The target is a DNA-binding domain-containing protein from Klebsiella pneumoniae.

Target sequence: MWKEPIFSSEPALCRFHPAGELFIDWLRQSIQQKKTIANEPDGHVYVIAGAVFLKTPSIFHRFMAEQREALRPLKIDNWRDVQRQFEKINLHRRQRGGANVYQCRNRESQKVYHGYLVPAKEIYGAATVPADTPLLEVSSLN

Starting minibinder, 72 residues: DVRRELLSILEEDEHDQVVYYKIKRFLERHPGQVSDEILDRILKYMYYLIKSDVSDEEYRAVKEEIIALARA

The two are predicted to dock like this:
């Protein structure tokens, strides 16, 4: 009659972003294993000025297609969930004003791409970084 | 048609911040051409598109409200 039970649910403090970390680990392994080659025509990954450009949403679509079983227990079925978790691990460059993605223009086709710039060391580690692509011109999102 | 252009932007499979700027340019190209009710939802959605702490459910709810109003 006296006291209602206090349901304390202090969830285990989760400070990691498992889908974002799975994504970057997948990307590192895919590059190391030559399953993803930077600077391919119509590819998802390009080298620009010491950074790696990750074309969105296509890089996430490829990741999810290849990692469907690993993502199932995380209940991830939308590439935007991966996007948000990846952004929270803070590996990418942000523009002034906080934008997470850059615009790139393909100089030959004039197609416009959007994507992240990640320092090349985060993707390649100690491995040799491929030469910059001459095909893309990077600009701010706006 | 203004509503068709808005629906096209909202249906794109694209990064949130890219959609933000497309909507911003849409509003600049079409001043006064959406109802106040639609505009109020658009401005809320644009705010959500640049915030990092909005849940997927909140996002989708506002987006779906705009889509419903634009189709009516």
């Amino acid at each position: 009659m006296w006291k209602e039970p206090i349901f304390s649910s202090e969830p285990a403090l989760c400070r990691f972003h498992p889908a974002g970390e799975l994504f970057i680990d997948w990307l590192r392994q895919s590059i190391q294993q030559k399953k993803t080659i930077a600077n391919e025509p119509d590819g998802h990954v390009y080298v620009i000025a010491g950074a790696v450009f990750l074309k969105t949403p296509s890089i996430f679509h490829r990741f999810m297609a290849e990692q469907r079983e690993a993502l199932r227990p995380l209940k991830i079925d939308n590439w935007r969930d991966v996007q948000r978790q990846f952004e929270k691990i803070n590996l990418h460059r942000r523009q002034r004003g906080g934008a997470n993605v850059y615009q790139c223009r393909n100089r030959e086709s004039q197609k416009v791409y959007h994507g992240y710039l990640v320092p090349a060391k985060e993707i390649y580690g100690a491995a040799t970084v491929p030469a910059d692509t001459p095909l893309l011109e990077v600009s701010s999102l706006n | 048609d203004v509503r068709r252009e808005l629906l096209s932007i909202l249906e794109e499979d694209e990064h949130d911040q890219v959609v933000y700027y497309k909507i911003k340019r849409f509003l600049e190209r079409h001043p006064g051409q959406v109802s106040d009710e639609i505009l109020d939802r658009i401005l809320k959605y644009m705010y959500y598109l640049i915030k990092s702490d909005v849940s997927d459910e909140e996002y989708r709810a506002v987006k779906e409200e705009i889509i419903a109003l634009a189709r009516a």

All structures, and all verdicts on whether a mutation strengthens, weakens or preserves binding, are computed rather than measured.

Versus the starting design, which is the first reference, Q17M/Y21W is predicted to bind about equally well. Both positions lie in the binder's second helix. Met17 still rests against target Ala99 but cannot make Gln17's hydrogen bond to the Asn100 backbone, and Trp21 gives up Tyr21's packing on target Leu141 and Asn142. New contacts from binder Glu12 and His15 may offset these losses. The reference is unchanged.

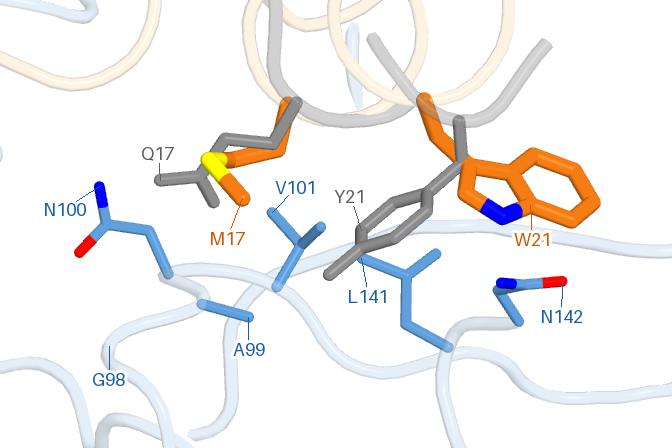
Q17M/Y21W, with old side chains in gray, new ones in orange, and target residues including Ala99, Asn100, Leu141 and Asn142 in blue. Only one of the repeated predictions is pictured each time, with dashes for its possible hydrogen bonds; some don't hold up in repeat predictions, and the text doesn't count them.

It would seem that Q17D/Y21N leaves predicted affinity for the target higher. Binder Asp17 hydrogen-bonds to the target backbone at Val101 as well as Asn100, while Asn21 only grazes target Leu141 and Asn142. Binder Glu12 and His15 gain the same contacts as in the previous design. A short carboxylate plausibly suits this stretch of backbone, although the mutations are not tested separately. This design becomes the reference.

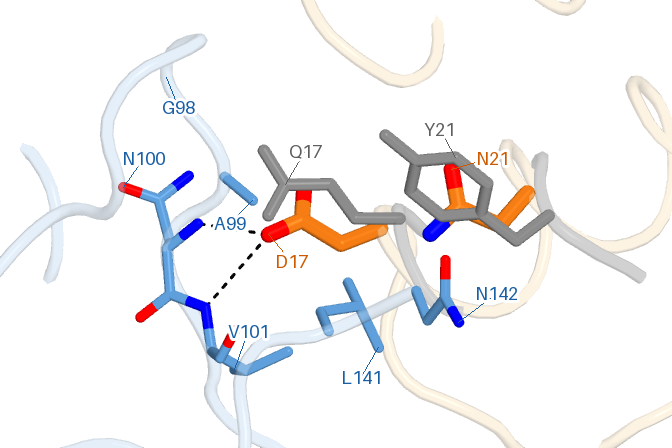
Q17D/Y21N beside target Ala99, Asn100, Val101, Leu141 and Asn142.

The R25Q variant looks, as modelled, like neither a better nor a worse binder than the reference. Arg25, further along the binder's second helix, only brushes target Asn142, and Gln25 finds no lasting partner, so there is probably little at stake here. Arg25 stays.

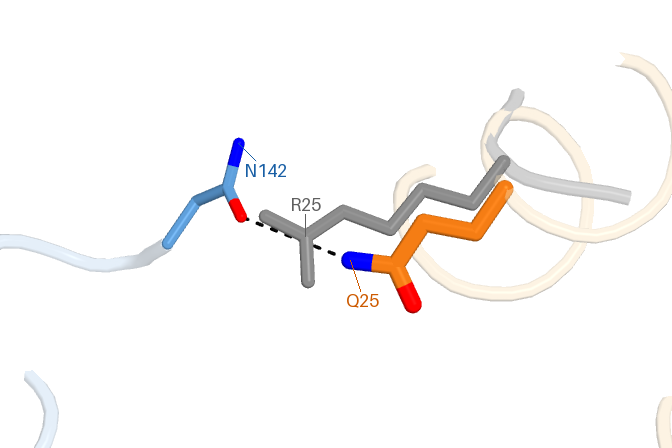
R25Q near target Asn142.

The sequence containing D16Q/Y59K is predicted to bind the target much more loosely. In the reference, Asp16 of the binder's second helix forms salt bridges with target Arg80 and Arg84 and a hydrogen bond with Gln83, while Tyr59 of its fourth helix lies against the same arginines. The variant cannot be placed reliably on the target. Removing an acid and adding a lysine beside arginines may well be unfavorable, and neither mutation is kept.

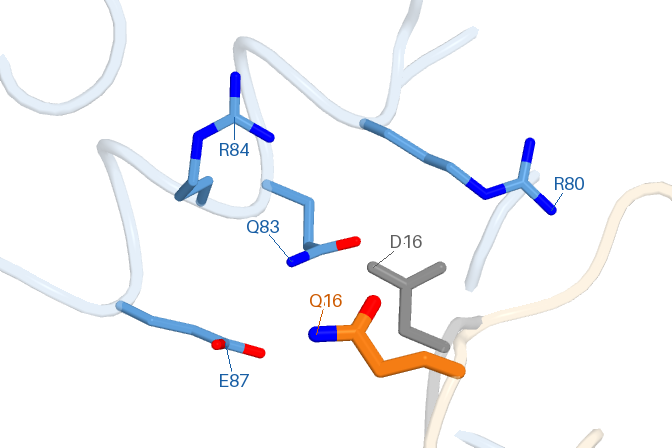
D16Q with target Arg80, Gln83, Arg84 and Glu87.

D13L/V18S makes computed binding far weaker and is discarded. Asp13, in the binder loop before the second helix, hydrogen-bonds to target His61 and Trp79, and binder Val18 leans on His114 in a target strand. No dependable complex emerges for the variant. Leucine's side chain cannot form those bonds and serine offers less nonpolar surface, so either mutation could be responsible.

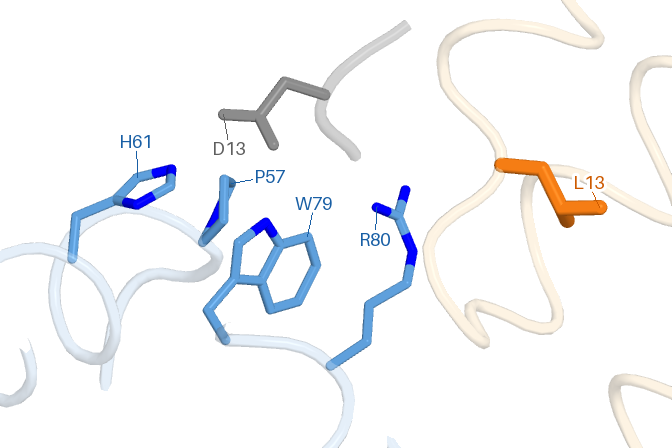
D13L, overlaid on the reference pose, with target Pro57, His61, Trp79 and Arg80.

Were the binder to take on D56M, the expected result would be an improvement in binding. Asp56, in its fourth helix, forms a salt bridge with target Arg84 but sits close to the like charge of Asp81. Met56 instead lies across target Asn78, Arg80, Asp81 and Arg84, and binder Tyr59 gains a hydrogen bond to Arg80. Broader packing and relief from repulsion apparently outweigh the lost salt bridge. D56M joins Q17D/Y21N in the reference.

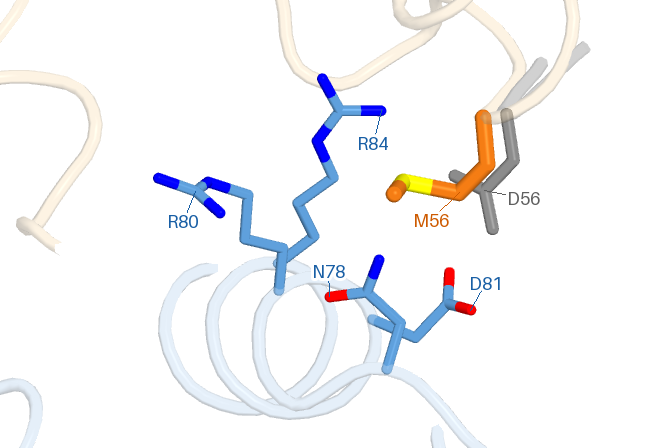
D56M among target Asn78, Arg80, Asp81 and Arg84.

Versus the reference, E14D/Y59Q is predicted to bind far worse. Binder loop position 14 keeps its backbone hydrogen bond to target Arg80, but Gln59 loses the tyrosine's packing and hydrogen bond there and merely skims target Arg84. Binder Asp16 and Met56 also lose some packing, though Asp13 gains contacts. The missing aromatic ring is the likelier cause, without being isolated. The pair is dropped.

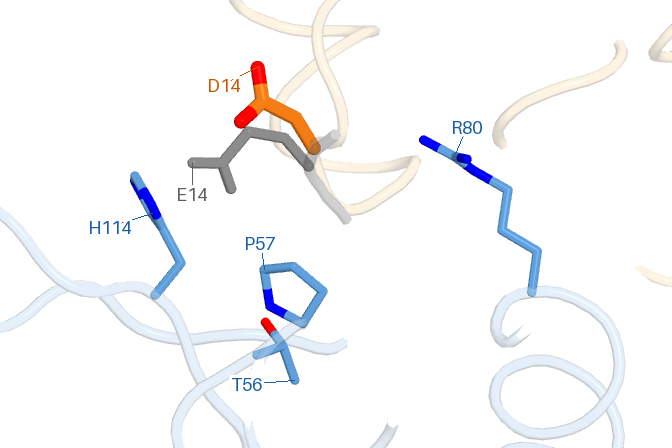
E14D with target Thr56, Pro57, Arg80 and His114.

It would seem that N21Y/S52K leaves modelled affinity about where it was. Binder Tyr21 trades Asn21's hydrogen bond to the target Asn142 backbone for packing on Leu141 and Asn142. Lys52, in a binder loop, forms a salt bridge with target Glu87, whereas serine hardly reaches the target. Binder Asp16 meanwhile loses its packing on target Gln83. Gains and losses may cancel, and the reference stands.

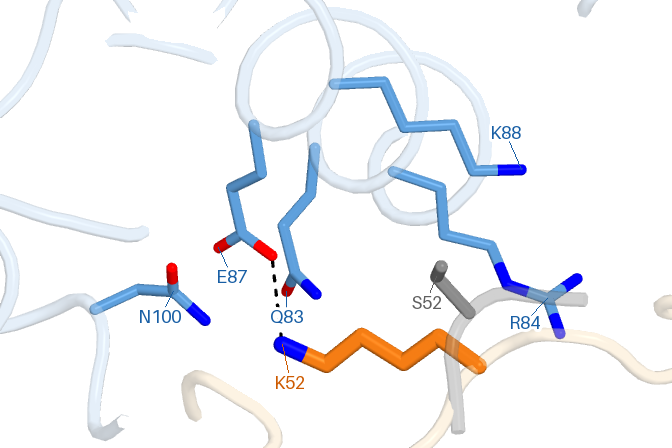
S52K near target Arg84, Glu87 and Lys88.

The D16L variant looks in prediction like a much worse binder than the reference. It removes Asp16's salt bridge to target Arg80 and its side-chain hydrogen bonding to Gln83, and yields no trustworthy pose. Branched leucine may fit this spot too poorly to repay the lost polar contacts. It is not adopted.

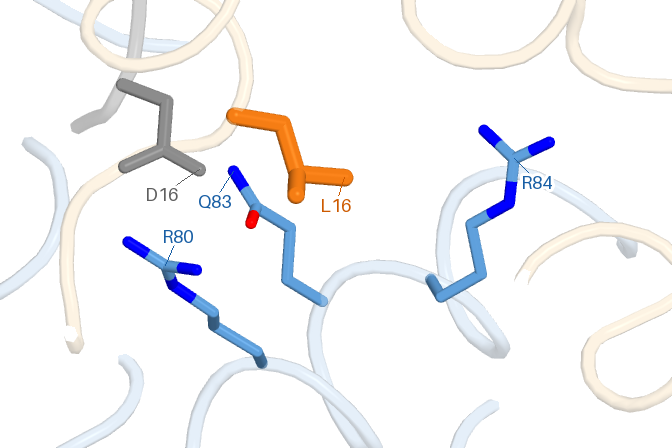
D16L with target Arg80, Gln83 and Arg84.

The sequence containing D13I/V54D is expected to bind far more loosely and is set aside. Isoleucine cannot reproduce binder Asp13's hydrogen bonds to target His61 and Trp79. Binder Val54, in a loop, holds target Arg84 through a backbone hydrogen bond, whose fate is unknown because the variant's placement is uncertain. A second setback involving position 13 casts suspicion there, though V54D may contribute.

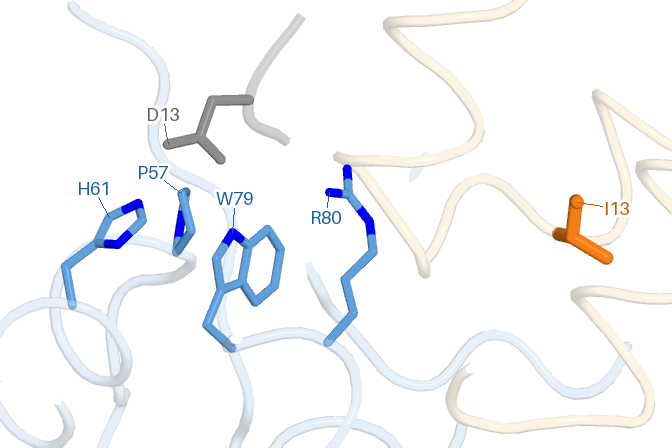
D13I, superimposed on the reference pose, beside target Pro57, His61, Trp79 and Arg80.

D17Q/N21Y, which restores two starting residues, makes predicted binding much weaker. Binder Gln17 bonds to the backbone of target Asn100 but no longer to Val101, and Tyr21 rests on target Asn142. Packing by binder His15, Asp16 and Met56 also thins. Since N21Y is tolerated alongside S52K, losing Asp17 is the more probable cause. The reference keeps its residues.

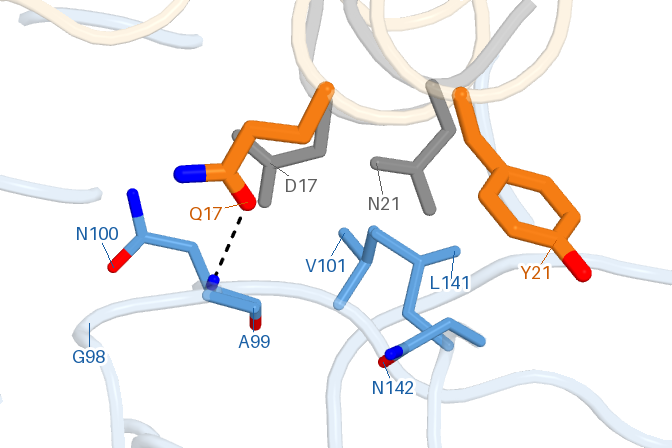
D17Q/N21Y with target Ala99, Asn100, Val101, Leu141 and Asn142.

Were the binder to take on D13G, the computed result would be a large loss of binding. Glycine has no side chain to offer target His61 and Trp79, and no convincing bound arrangement is found. This single mutation shows that binder Asp13 matters in its own right, presumably through its hydrogen bonds and perhaps by keeping the loop less flexible. Asp13 is retained.

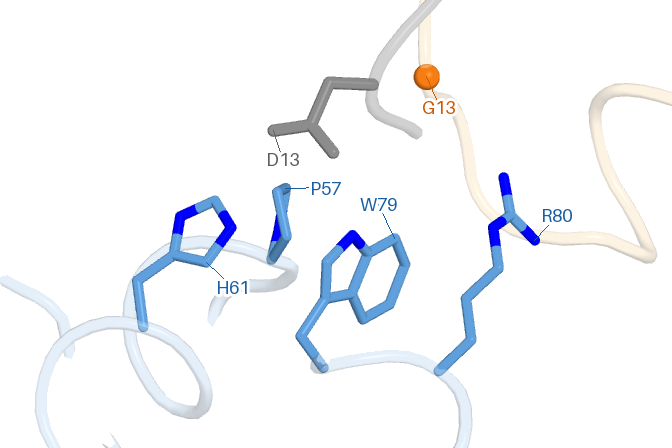
D13G beside target Pro57, His61, Trp79 and Arg80.

Versus the reference, H15N/N21Y binds far worse in the prediction and is not carried forward. His15, in the binder loop, nestles against target Thr56, Gln83 and Val101 and hydrogen-bonds to Glu87 and Tyr116. Asn15 bonds to target Gln83 and Tyr116 but loses the packing and the link to Glu87. Binder Tyr21 touches target Leu141 in place of bonding to Asn142. The site seems to need histidine's ring as well as its polarity.

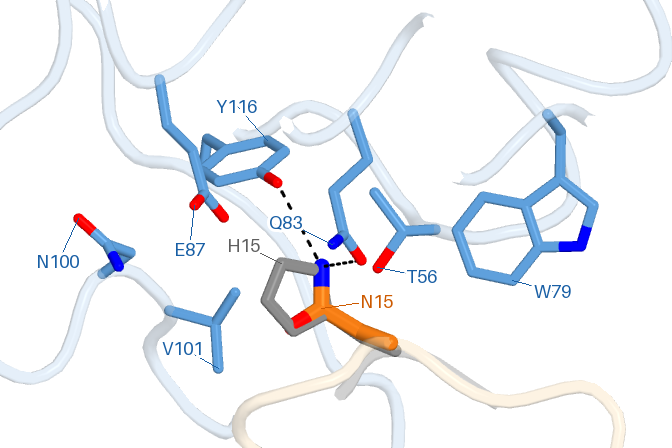
H15N among target Thr56, Gln83, Glu87, Val101 and Tyr116.

It would seem that N21Y/M56D leaves computed affinity lower. Binder Tyr21 again lies on target Leu141 and Asn142. Binder Asp56 makes a hydrogen bond to target Asn78 and a salt bridge with Arg80, but it gives up methionine's packing and returns a negative charge to the vicinity of Asp81. This agrees with the earlier gain from D56M alone, and the reference holds.

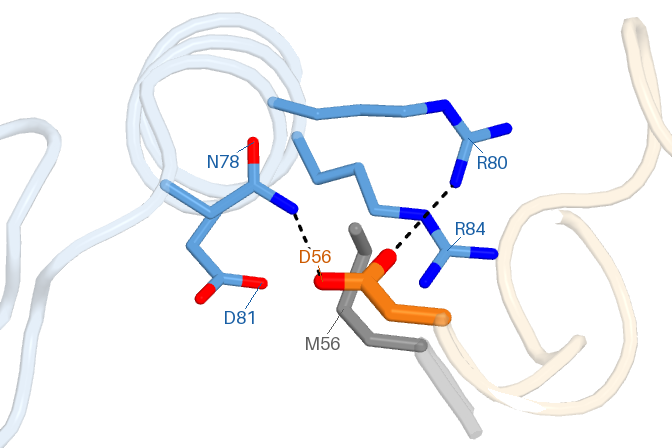
M56D with target Asn78, Arg80, Asp81 and Arg84.

The H15D/N21Y variant looks, by computation, like a far worse binder than the reference and is rejected. Its position on the target is too uncertain for new contacts to be read. Aspartate lacks the ring of binder His15 and would put an acid near target Glu87, which offers a more plausible explanation than the accompanying tyrosine.

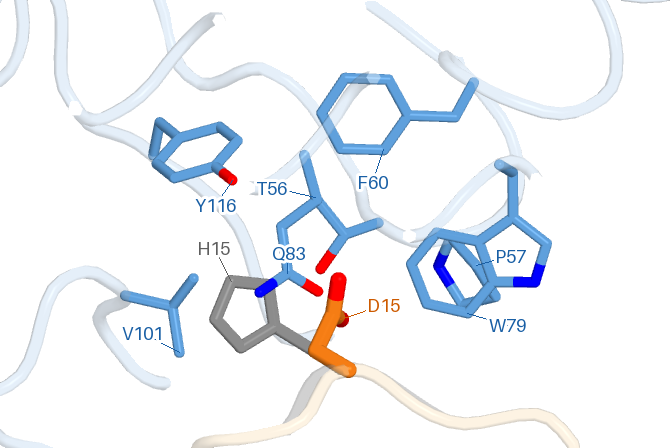
H15D, overlaid on the reference pose, with target Thr56, Trp79, Gln83, Val101 and Tyr116.

The sequence containing D16M/N21L is predicted to bind the target much more tightly. Binder Met16 gives up the salt bridge to target Arg80 but lies along Arg80, Gln83 and Arg84, with a backbone hydrogen bond to Gln83. Binder Leu21 exchanges the bond to target Asn142 for packing on Leu141. Elsewhere, binder His15 gains a hydrogen bond to target Gln83 and binder Arg60 a salt bridge with target Asp81, while binder Asp17 leaves target Ala99 and binder Tyr59 loses its hydrogen bond to Arg80.

Given the D16L result, hydrophobicity alone is an unlikely explanation. Unbranched, nonpolar methionine may follow the long target side chains better than leucine or glutamine can, but its share of the gain cannot be separated from that of Leu21. This design becomes the reference.

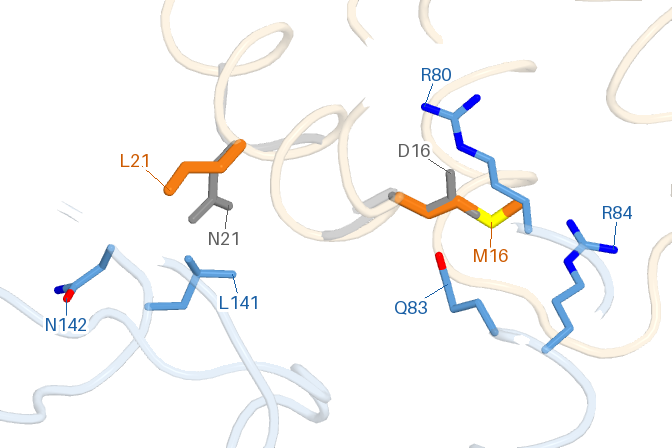
D16M/N21L with target Arg80, Gln83, Arg84, Leu141 and Asn142.

E12Q/D13L makes modelled binding far weaker and is not kept. No credible pose remains. Binder Glu12 meets target Arg80 through a backbone hydrogen bond that glutamine could in principle preserve, so the loss of Asp13's bonds to target His61 and Trp79 is the stronger suspect. Removing both loop charges near an arginine may add to the cost.

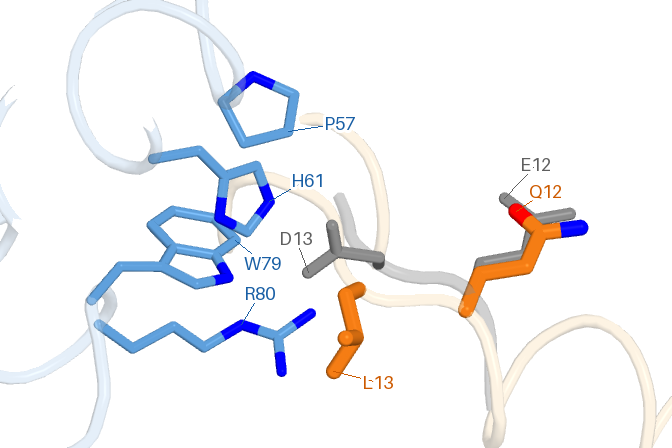
E12Q/D13L, placed on the reference pose, near target Pro57, His61, Trp79 and Arg80.

Were the binder to take on E14K, the predicted result would be a loss of binding. The backbone hydrogen bond from this loop position to target Arg80 persists, so the contacts do not explain the decline. A positive charge near that arginine is one possible cause. Glu14 stays.

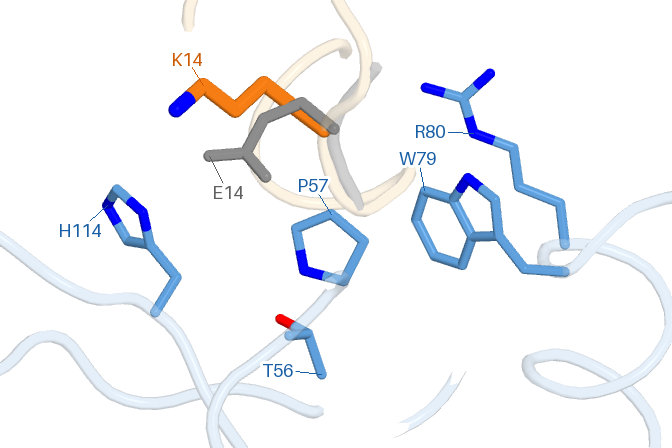
E14K beside target Thr56, Pro57, Trp79, Arg80 and His114.

The best design overall carries D16M/Q17D/Y21L/D56M. It is predicted to bind far better than the starting design, with a confidently modelled interface.

Final sequence: DVRRELLSILEEDEHMDVVYLKIKRFLERHPGQVSDEILDRILKYMYYLIKSDVSMEEYRAVKEEIIALARA

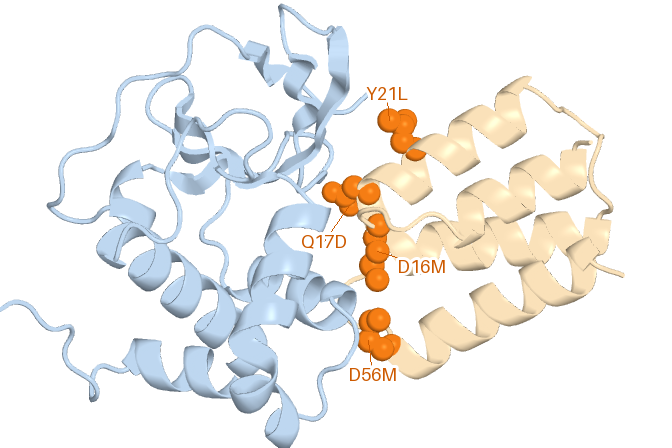
The whole final complex, with the target in pale blue, the binder in pale orange and the side chains that differ from the start as orange spheres.

The predictions favor a binder whose interface centers on the loop leading into its second helix. Position 13 wants aspartate to hydrogen-bond with target His61 and Trp79. Position 15 wants histidine, whose ring packs on target Thr56, Gln83 and Val101 while bonding to Glu87 and Tyr116. Position 17 does best with aspartate against the target backbone at Asn100 and Val101. The evidence for positions 15 and 17 comes from paired mutations.

Along the target helix bearing Arg80 and Arg84, the predictions favor side chains that pack, even at the price of a salt bridge: methionine at binder position 56, methionine at 16 together with leucine at 21, and probably tyrosine at 59. Backbone hydrogen bonds from binder Glu12 and Glu14 to target Arg80, and from binder Tyr48 and Val54 to target Arg84, surround this patch. Binder positions 21 and 25 appear more forgiving. The choices to avoid in the binder are glycine or aliphatic residues at 13, asparagine or aspartate at 15, leucine at 16, lysine at 14, lysine or glutamine at 59, and an acid at 56 beside target Asp81.